The binder covers a mostly helical surface of a NADAR domain-containing protein from Meloidogyne, where a hydrophobic stretch adjoins a patch of polar and charged side chains. It is a 64-residue minibinder with three helices, the first of which supplies most of the contacts. All structures and binding effects described here are predicted, and none is measured.

Target sequence: MIPFYSTTKEYFQFSNFHLVKFNIEGKVYLSTENYYQSSKAEFFNATNEIIAKISNEKPPIAKSLAHQIEINSPLTKIIDWQAVKVNIMKKGLEAKFSQNHELLNLLLLRRIKLLWKPRHQIPSGRWS

Starting binder: MSEKAAIYLLAIRGNVESGDDDYIDYETMDQVLDSIKDDVSPEDFEILKEAGYRLVEEYKAKLQ

Co-folded model of the target and the binder:
Amino acid sequence: MIPFYSTTKEYFQFSNFHLVKFNIEGKVYLSTENYYQSSKAEFFNATNEIIAKISNEKPPIAKSLAHQIEINSPLTKIIDWQAVKVNIMKKGLEAKFSQNHELLNLLLLRRIKLLWKPRHQIPSGRWS
Amino acid sequence: MSEKAAIYLLAIRGNVESGDDDYIDYETMDQVLDSIKDDVSPEDFEILKEAGYRLVEEYKAKLQ
């Protein structure tokens, strides 16, 4: 399945790359991606100047910049990031949809039960 | 599906889109699922669990 983060496809409103404003702790963000990647940069001790830059960049550029900061960080900190990243994503998405009710209604109407389809057989284990 | 459950479904998938799908395993996914379990109905929780475990399996396949 083509991911919903395509800029020209159905359901792009649910992509982290979708440009829509929301506020978190007094700061305005332009997309979930800008929030997520600037938060990642902050976790890896980027300067406030770099964090602000990432928060205002085009989403694909924000992603690339935060990735470069991560790969230049100590391995122990990269491992620590794994424990917090899902909750950061939750916080960004909660703000996006709670502050943009038209998007939330669209999400509920579109029955976002569609999952990323596997390309290959997935080993059984914990699937219902 | 409740509003909160729909947002959590997107969060589970959103780390993949942002390129941070490394190190997702069943233990980590169970911790995420436990953190939201009381916020959603049992029916919605089963949908979230299925989605989360599917993501873990897709990630494991990607590492091979």
């Amino acid at each position: 399945m083509i991911p919903f983060y395509s800029t020209t496809k159905e359901y792009f409103q649910f992509s982290n790359f979708h440009l829509v404003k929301f506020n978190i702790e007094g700061k305005v963000y332009l997309s979930t991606e800008n929030y997520y990647q600037s938060s990642k940069a902050e976790f890896f001790n980027a300067t406030n100047e770099i964090i602000a830059k990432i928060s205002n960049e085009k989403p694909p550029i924000a992603k690339s910049l935060a990735h470069q900061i991560e790969i230049n960080s100590p391995l122990t900190k990269i491992i620590d990031w794994q424990a917090v990243k899902v909750n950061i994503m939750k916080k960004g998405l909660e703000a996006k949809f709670s502050q943009n009710h038209e998007l939330l209604n669209l999400l509920l109407l579109r029955r976002i039960k569609l999952l990323w389809k596997p390309r290959h057989q997935i080993p059984s284990g914990r699937w219902s | 599906m409740s509003e909160k459950a729909a947002i959590y479904l997107l969060a589970i998938r959103g780390n993949v889109e942002s390129g941070d799908d490394d190190y997702i395993d069943y233990e980590t996914m169970d911790q995420v699922l436990d953190s939201i379990k009381d916020d959603v109905s049992p029916e919605d929780f089963e949908i979230l669990k299925e989605a989360g475990y599917r993501l873990v399996e897709e990630y494991k396949a990607k590492l091979q």

In the starting model, binder Ala6, Ile7, Leu10 and Ala11 lie along the hydrophobic stretch, which includes target Phe14, Met89, Leu93, Phe97 and Leu107. Binder Glu17, Ser18 and Asp20 face the polar patch. Each variant is built on the best design so far, called the parent, and is compared with it.

For the binder in complex with the target, A6K/R54N/E57Y is predicted to be a strongly affinity-reducing change. The variant cannot be placed with confidence, so only the old contacts offer clues. Binder Ala6 sits against target Leu107, where a long, charged lysine may fit poorly. In helix 3, binder Arg54 grazes target Pro118 and Ile122, and binder Glu57 rests on target Trp127. Any of the three swaps could be responsible.

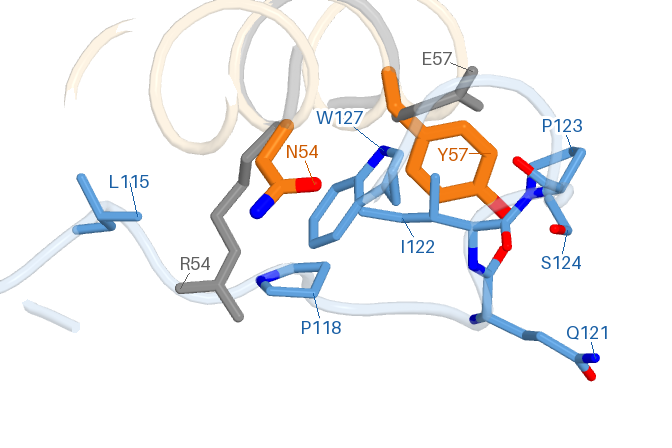
R54N and E57Y laid onto the parent's pose near target Pro118, Ile122 and Trp127, with old side chains gray, new ones orange and target residues blue. Dashes in these pictures mark polar contacts in a single prediction; the text follows the consensus of the predictions, so the two can differ.

Predicted affinity after A51P/E57Q stands level with that of the parent. Binder position 51, previously without a steady contact, now puts a proline against target Trp116, while position 57 lets go of target Trp127. These helix 3 contacts may offset each other or may simply matter little. The starting design remains the parent.

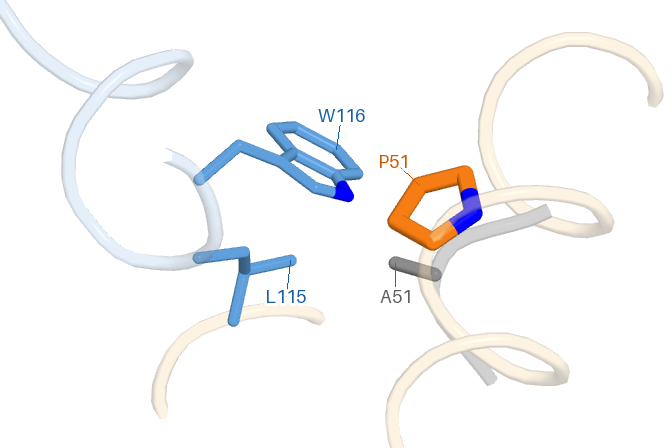
A51P beside target Leu115 and Trp116.

K62Y, compared with the parent, is predicted to preserve affinity for the target. The pose shifts, but neither lysine nor tyrosine at this site near the end of binder helix 3 holds a steady contact, which fits the neutral result. The swap is not kept.

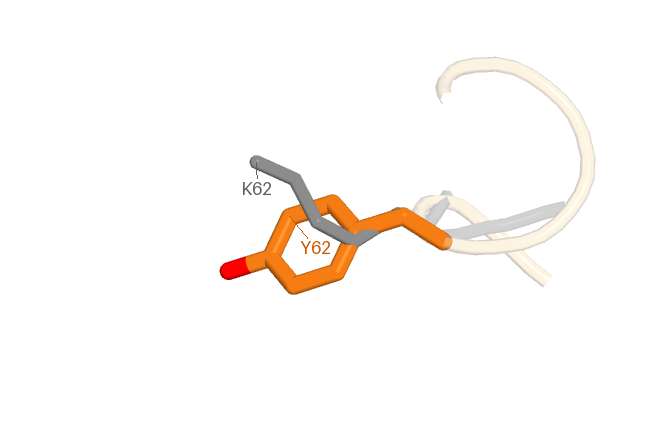
K62Y with the old binder laid onto the new pose, and no target residue close enough to be drawn.

The short version for Y23N: likely no change in binding. In the binder's loop, Tyr23 only brushes target Gln82, whereas the smaller asparagine packs against it. As the pose adjusts, binder Asn15 hydrogen-bonds to the backbone of target Lys85 and binder Ile36 meets target Lys90. These additions bring no computed advantage, and the parent stays.

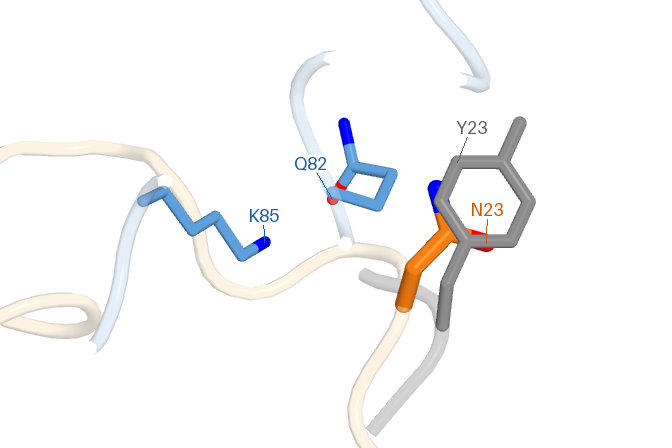
Y23N beside target Gln82 and Lys85.

As a result of L10I/K62Y, predicted affinity toward the target is gained. Binder Ile10 keeps the leucine's contacts with target Phe14, Phe97 and Leu107 and adds Leu93, so a differently branched side chain of the same size may suit this hydrophobic site. Binder Tyr62 now packs on target Met1 and hydrogen-bonds to its backbone. Elsewhere, binder Arg13 reaches target Phe4, and binder Asn15 loses its hydrogen bond to target Tyr36.

The neutral result for K62Y alone points toward L10I, but the tyrosine makes contacts here that it lacked then, so both may contribute. This variant becomes the parent.

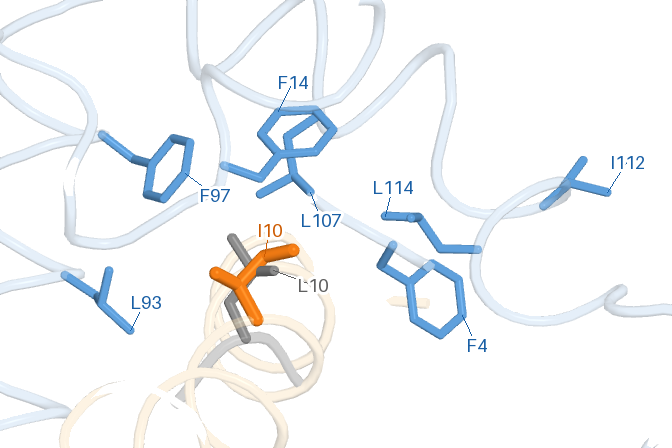
L10I among target Phe14, Leu93, Phe97 and Leu107.

In the A6K/I7Y/R13Q variant, the modelled bond with the target is much weaker than in the parent, and no reliable pose emerges. In the parent, binder Ala6 touches target Leu107 and Arg111, binder Ile7 touches target Leu93, Glu94 and Phe97, and binder Arg13 lies on target Phe4 and Tyr5. A lysine beside an arginine and a bulky tyrosine in an isoleucine's place are both plausible liabilities. A6K has now appeared in two large losses, though never alone.

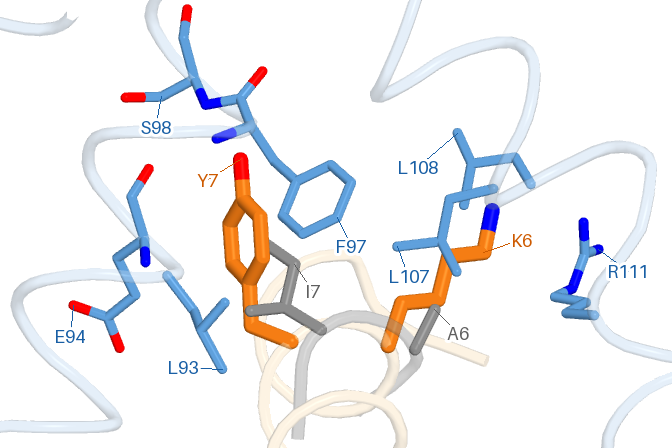
I7Y and A6K laid onto the parent's pose near target Leu93, Phe97, Leu107 and Arg111.

S18Y is an affinity-reducing change in the modelled complex. Binder Ser18, at the end of helix 1, hydrogen-bonds to target Asn16 and Glu33, packs on Tyr36 and bonds through its backbone to Gln37. The tyrosine gives all of this up for packing on target Phe17 and a backbone hydrogen bond to Lys63. The pose moves, and binder Gly14 and Asn15 lose contacts too. The ring is probably too large for the polar niche that serine occupies.

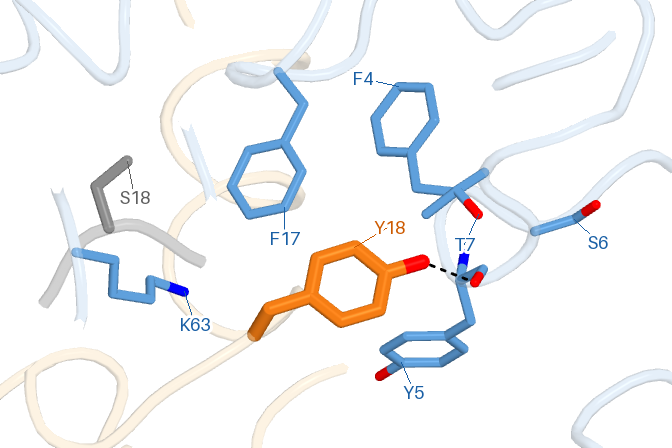
S18Y near target Phe17 and Lys63, with the old binder laid onto the new pose.

After E17Q/E58A/Y62E, computed affinity stands far below the parent's. Binder Glu17 lies along the target loop of Ser15, Asn16 and Phe17, hydrogen-bonding to Ser15 and to the backbone of Asn16. Glutamine keeps only the backbone bond to target Lys63, perhaps because a neutral amide accepts hydrogen bonds less strongly than a carboxylate. Binder Ala58 and Glu62 both touch target Met1, but the tyrosine's hydrogen bond is gone, and the shifted pose takes binder Ile10 off target Phe97. The loss cannot be assigned to one swap.

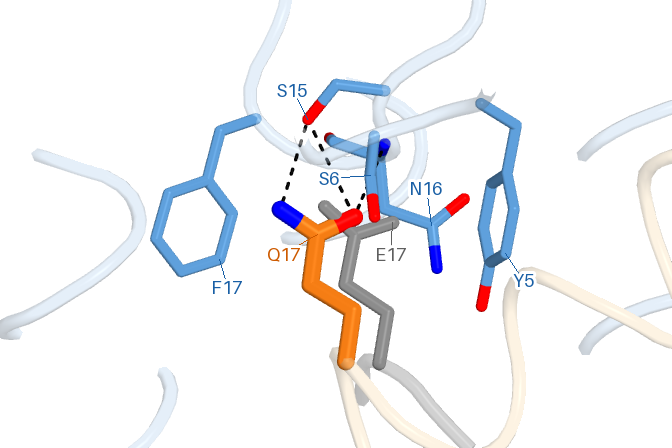
E17Q beside target Ser15, Asn16 and Phe17.

E17V/D20K/D21F is predicted to reduce affinity sharply relative to the parent. Valine at binder position 17 holds none of the glutamate's contacts. In the binder's loop, the charge reversal at position 20 trades a salt bridge with target Lys40 for one with Glu33 and brings the new lysine close to the like-charged Lys63. Binder Phe21 finds target Lys85 and Val86, but in the altered pose binder Ile10 leaves target Leu93 and Phe97. The new loop contacts seem a poor exchange for those of helix 1.

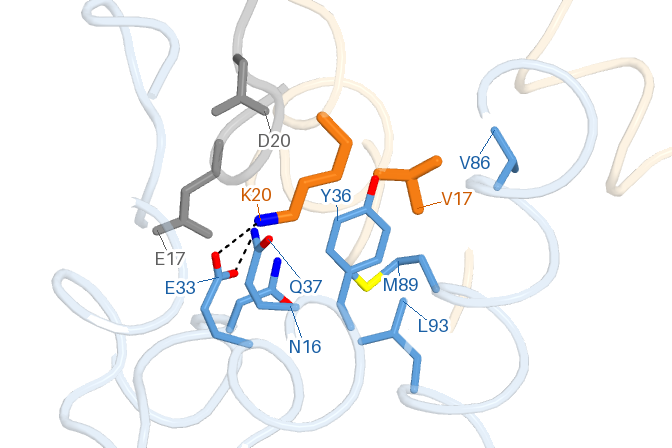
D20K and E17V with the old binder laid onto the new pose, near target Asn16, Glu33, Tyr36 and Met89.

The short version for D20S/D39L: likely worse binding. Binder Ser20 hydrogen-bonds to target Lys40 and His67 and removes a like-charge pairing with Glu70, but it cannot form the aspartate's salt bridge with Lys40. On helix 2, binder Asp39 has a salt bridge with target Lys90, which leucine scarcely reaches. Losing two charge pairs is a reasonable explanation, although their shares are unknown.

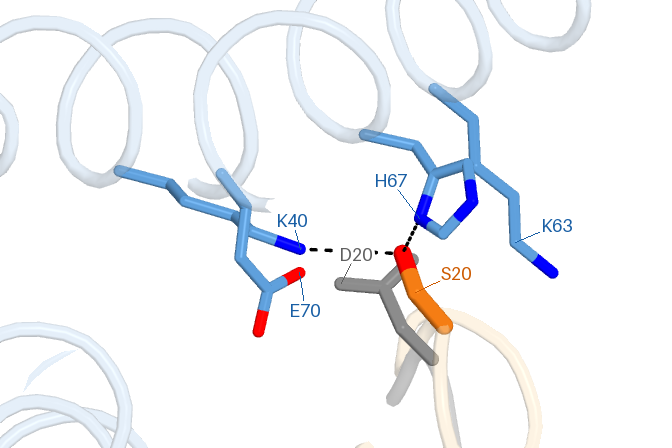
D20S among target Lys40, Lys63, His67 and Glu70.

With I10F/Y62K, a large amount of predicted affinity is lost. The model gives no trustworthy pose. Binder Ile10 is surrounded by target Phe14, Leu93, Phe97 and Leu107, and a rigid phenyl ring may overfill a site that accepts leucine and isoleucine. Y62K also removes the tyrosine that contacts target Met1, but the starting design docks with lysine there, which makes I10F the likelier suspect.

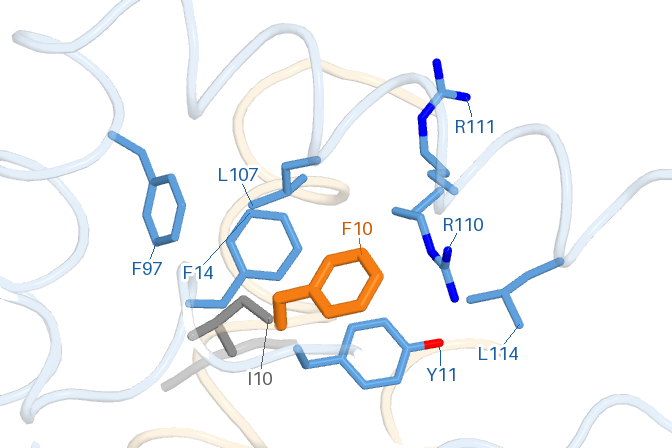
I10F near target Phe14, Phe97 and Leu107.

In the R13F/E17D variant, the bond with the target is predicted to be weaker than in the parent. Binder Phe13 makes only glancing contact with target Phe4 and Tyr5, where arginine packs. Binder Asp17 keeps the charge but is one methylene shorter, and it retains just the backbone bond to target Lys63, which suggests that reach matters for the target's Ser15 loop. The pose shifts, also costing binder Ser18 its hydrogen bond to target Glu33.

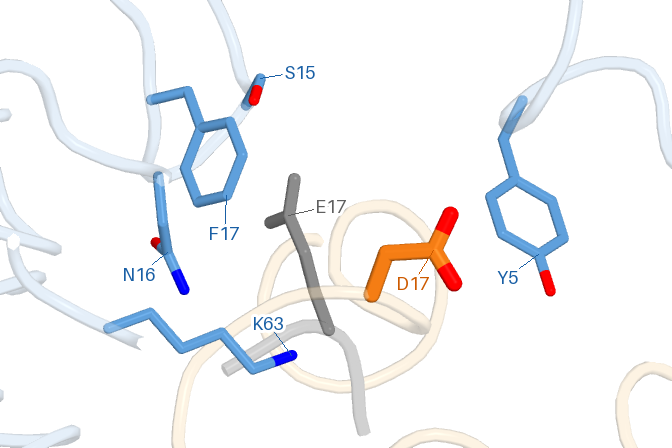
E17D near target Ser15, Asn16, Phe17 and Lys63.

For the bound complex, I7L/S18K/R54F is computed to be a strongly affinity-reducing change, with no dependable pose. Leucine reshapes binder position 7, which faces target Leu93 and Phe97. Lysine puts a long chain in the niche of binder Ser18, and binder position 54 has only marginal contact to begin with. Crowding at position 18 would agree with S18Y, but this variant does not isolate it.

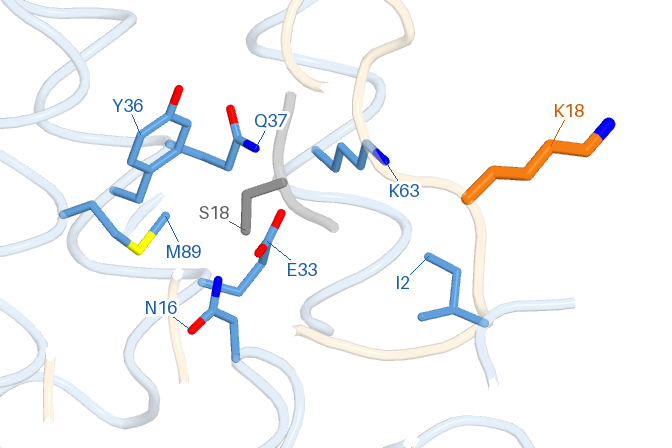
S18K laid onto the parent's pose near target Asn16, Glu33, Tyr36 and Gln37.

Modelled affinity after A11F/G14A/Q31K stands above that of the parent. Binder Ala11 hardly reaches target Met89 and Leu93, whereas phenylalanine packs on both and on Val86 and Lys90, apparently filling vacant hydrophobic space. Binder Ala14 keeps the glycine's backbone hydrogen bond to target Asn16 and adds a methyl against Met89; alanine also generally favors a helix. Binder position 31 has no steady contact before or after.

The pose shifts, and binder Asn15 loses its packing on target Val86 and Met89. The gain belongs to the three swaps together, and all are carried into the new parent.

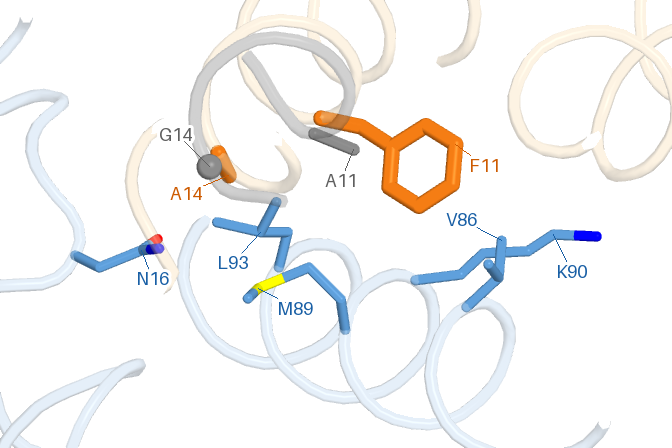
A11F and G14A against target Asn16, Val86, Met89, Lys90 and Leu93.

Y8K/F11L/S18R, set against this parent, is predicted to reduce affinity greatly. Its placement is uncertain, leaving the parent's contacts as the only guide. Binder Tyr8 lies on target Lys90 and hydrogen-bonds to Glu94, so lysine removes a ring and sets a positive charge near another. Leucine offers less surface than binder Phe11, and arginine is far larger than binder Ser18. Each could contribute.

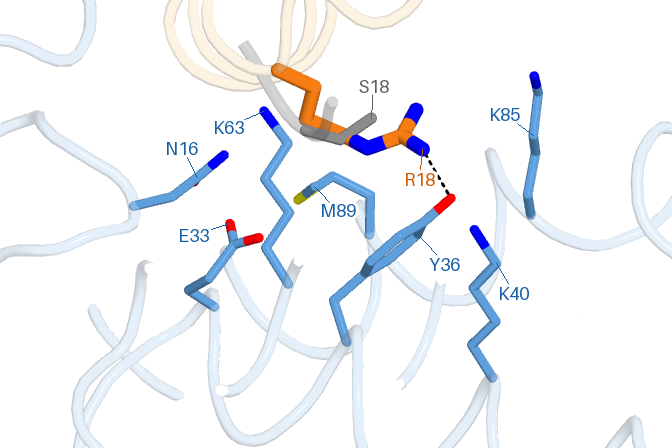
S18R near target Asn16, Glu33, Tyr36 and Lys40.

The short version for N15M: likely much better binding. In the parent, binder Asn15 only skims target Val86 and Met89. Methionine packs against both, and against Tyr36 and Lys85. A longer, flexible, nonpolar side chain appears to fill a space that the short amide uses poorly. Binder Glu3 also gains contact with target Leu104, and binder Val32 with target Val86. As the only swap, N15M takes the credit, and this variant becomes the parent.

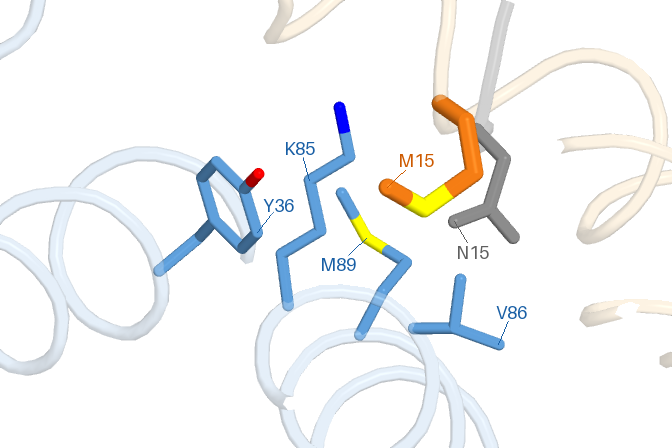
N15M among target Tyr36, Lys85, Val86 and Met89.

As a result of S18A/L55M, affinity is expected to be lost. Binder Ala18 still touches target Tyr36, but the hydrogen bonds to Asn16, Glu33 and Gln37 disappear. Binder position 55 makes no steady contact as either leucine or methionine, so the missing hydroxyl is the more plausible cause, though it is not tested alone. Small size by itself seems insufficient at position 18.

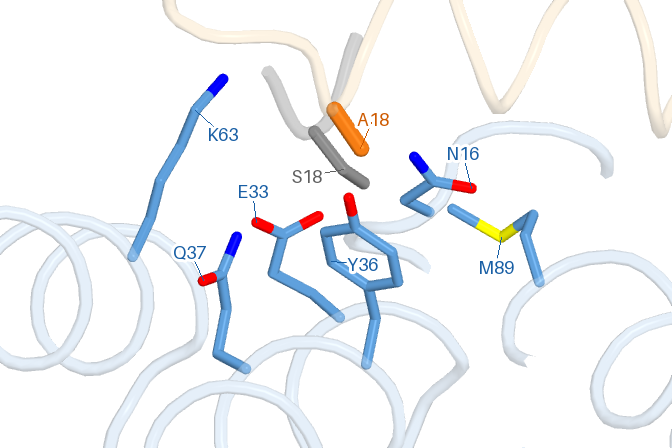
S18A among target Asn16, Glu33, Tyr36 and Gln37.

In the A6G/F11W variant, the computed bond with the target is far weaker than in the parent. Without its methyl, binder position 6 loses nearly all contact with target Leu107, and glycine may loosen the helix. Binder Trp11 keeps the phenylalanine's four packing partners and adds a hydrogen bond to the backbone of target Val86. However, the pose moves, binder Tyr8 parts from target Glu94, and binder Gly19 loses its backbone bond to target Lys63. The larger ring, the glycine or both may be responsible.

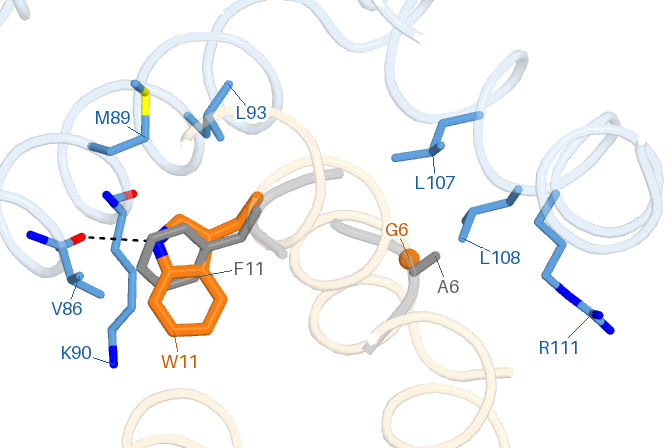
F11W and A6G near target Val86, Met89, Lys90, Leu93 and Leu107.

The best design overall is the N15M variant, which differs from the start by L10I/A11F/G14A/N15M/Q31K/K62Y. It has a confidently modelled interface and is predicted to bind far better than the starting binder.

Final binder: MSEKAAIYLIFIRAMVESGDDDYIDYETMDKVLDSIKDDVSPEDFEILKEAGYRLVEEYKAYLQ

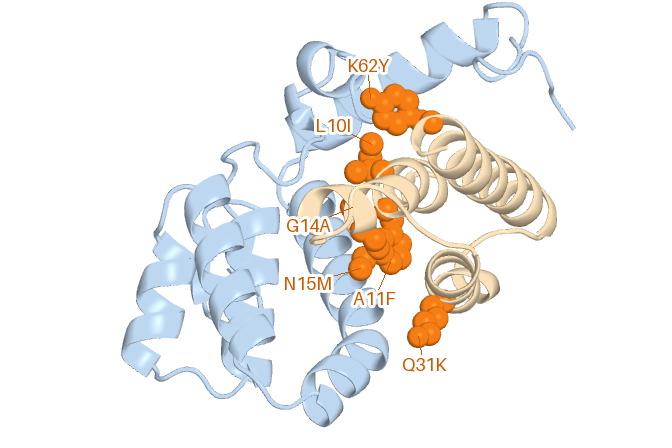
The whole final complex, with the target pale blue, the binder pale orange and the side chains that differ from the start as orange spheres.

The predictions favor a binder whose first helix carries the interface with nonpolar side chains sized to each site. The clearest case is methionine at binder position 15, against target Tyr36, Lys85, Val86 and Met89. Phenylalanine at 11 and alanine at 14 cover the neighboring surface around target Met89, and isoleucines at 7 and 10 meet target Leu93 and Phe97. Alanine at 6 and tyrosine at 8 complete this face. Support for these other positions comes from contacts and combined swaps, so it is less certain.

At the polar end, the models favor glutamate at binder position 17 for the target's Ser15 loop and serine at 18 for target Asn16 and Glu33. Aspartates at 20 and 39 pair with target Lys40 and Lys90. Binder Lys31 and Tyr62 have no steady contact in the final model, and helix 3 adds little.

The predictions argue against a bulky residue at binder position 18. With the caveat that these swaps come in combination, they also disfavor lysine or glycine at 6, aromatic rings at 7 or 10, tryptophan at 11, a shorter or uncharged side chain at 17, and removal of the hydroxyl at 18 or of the two salt bridges.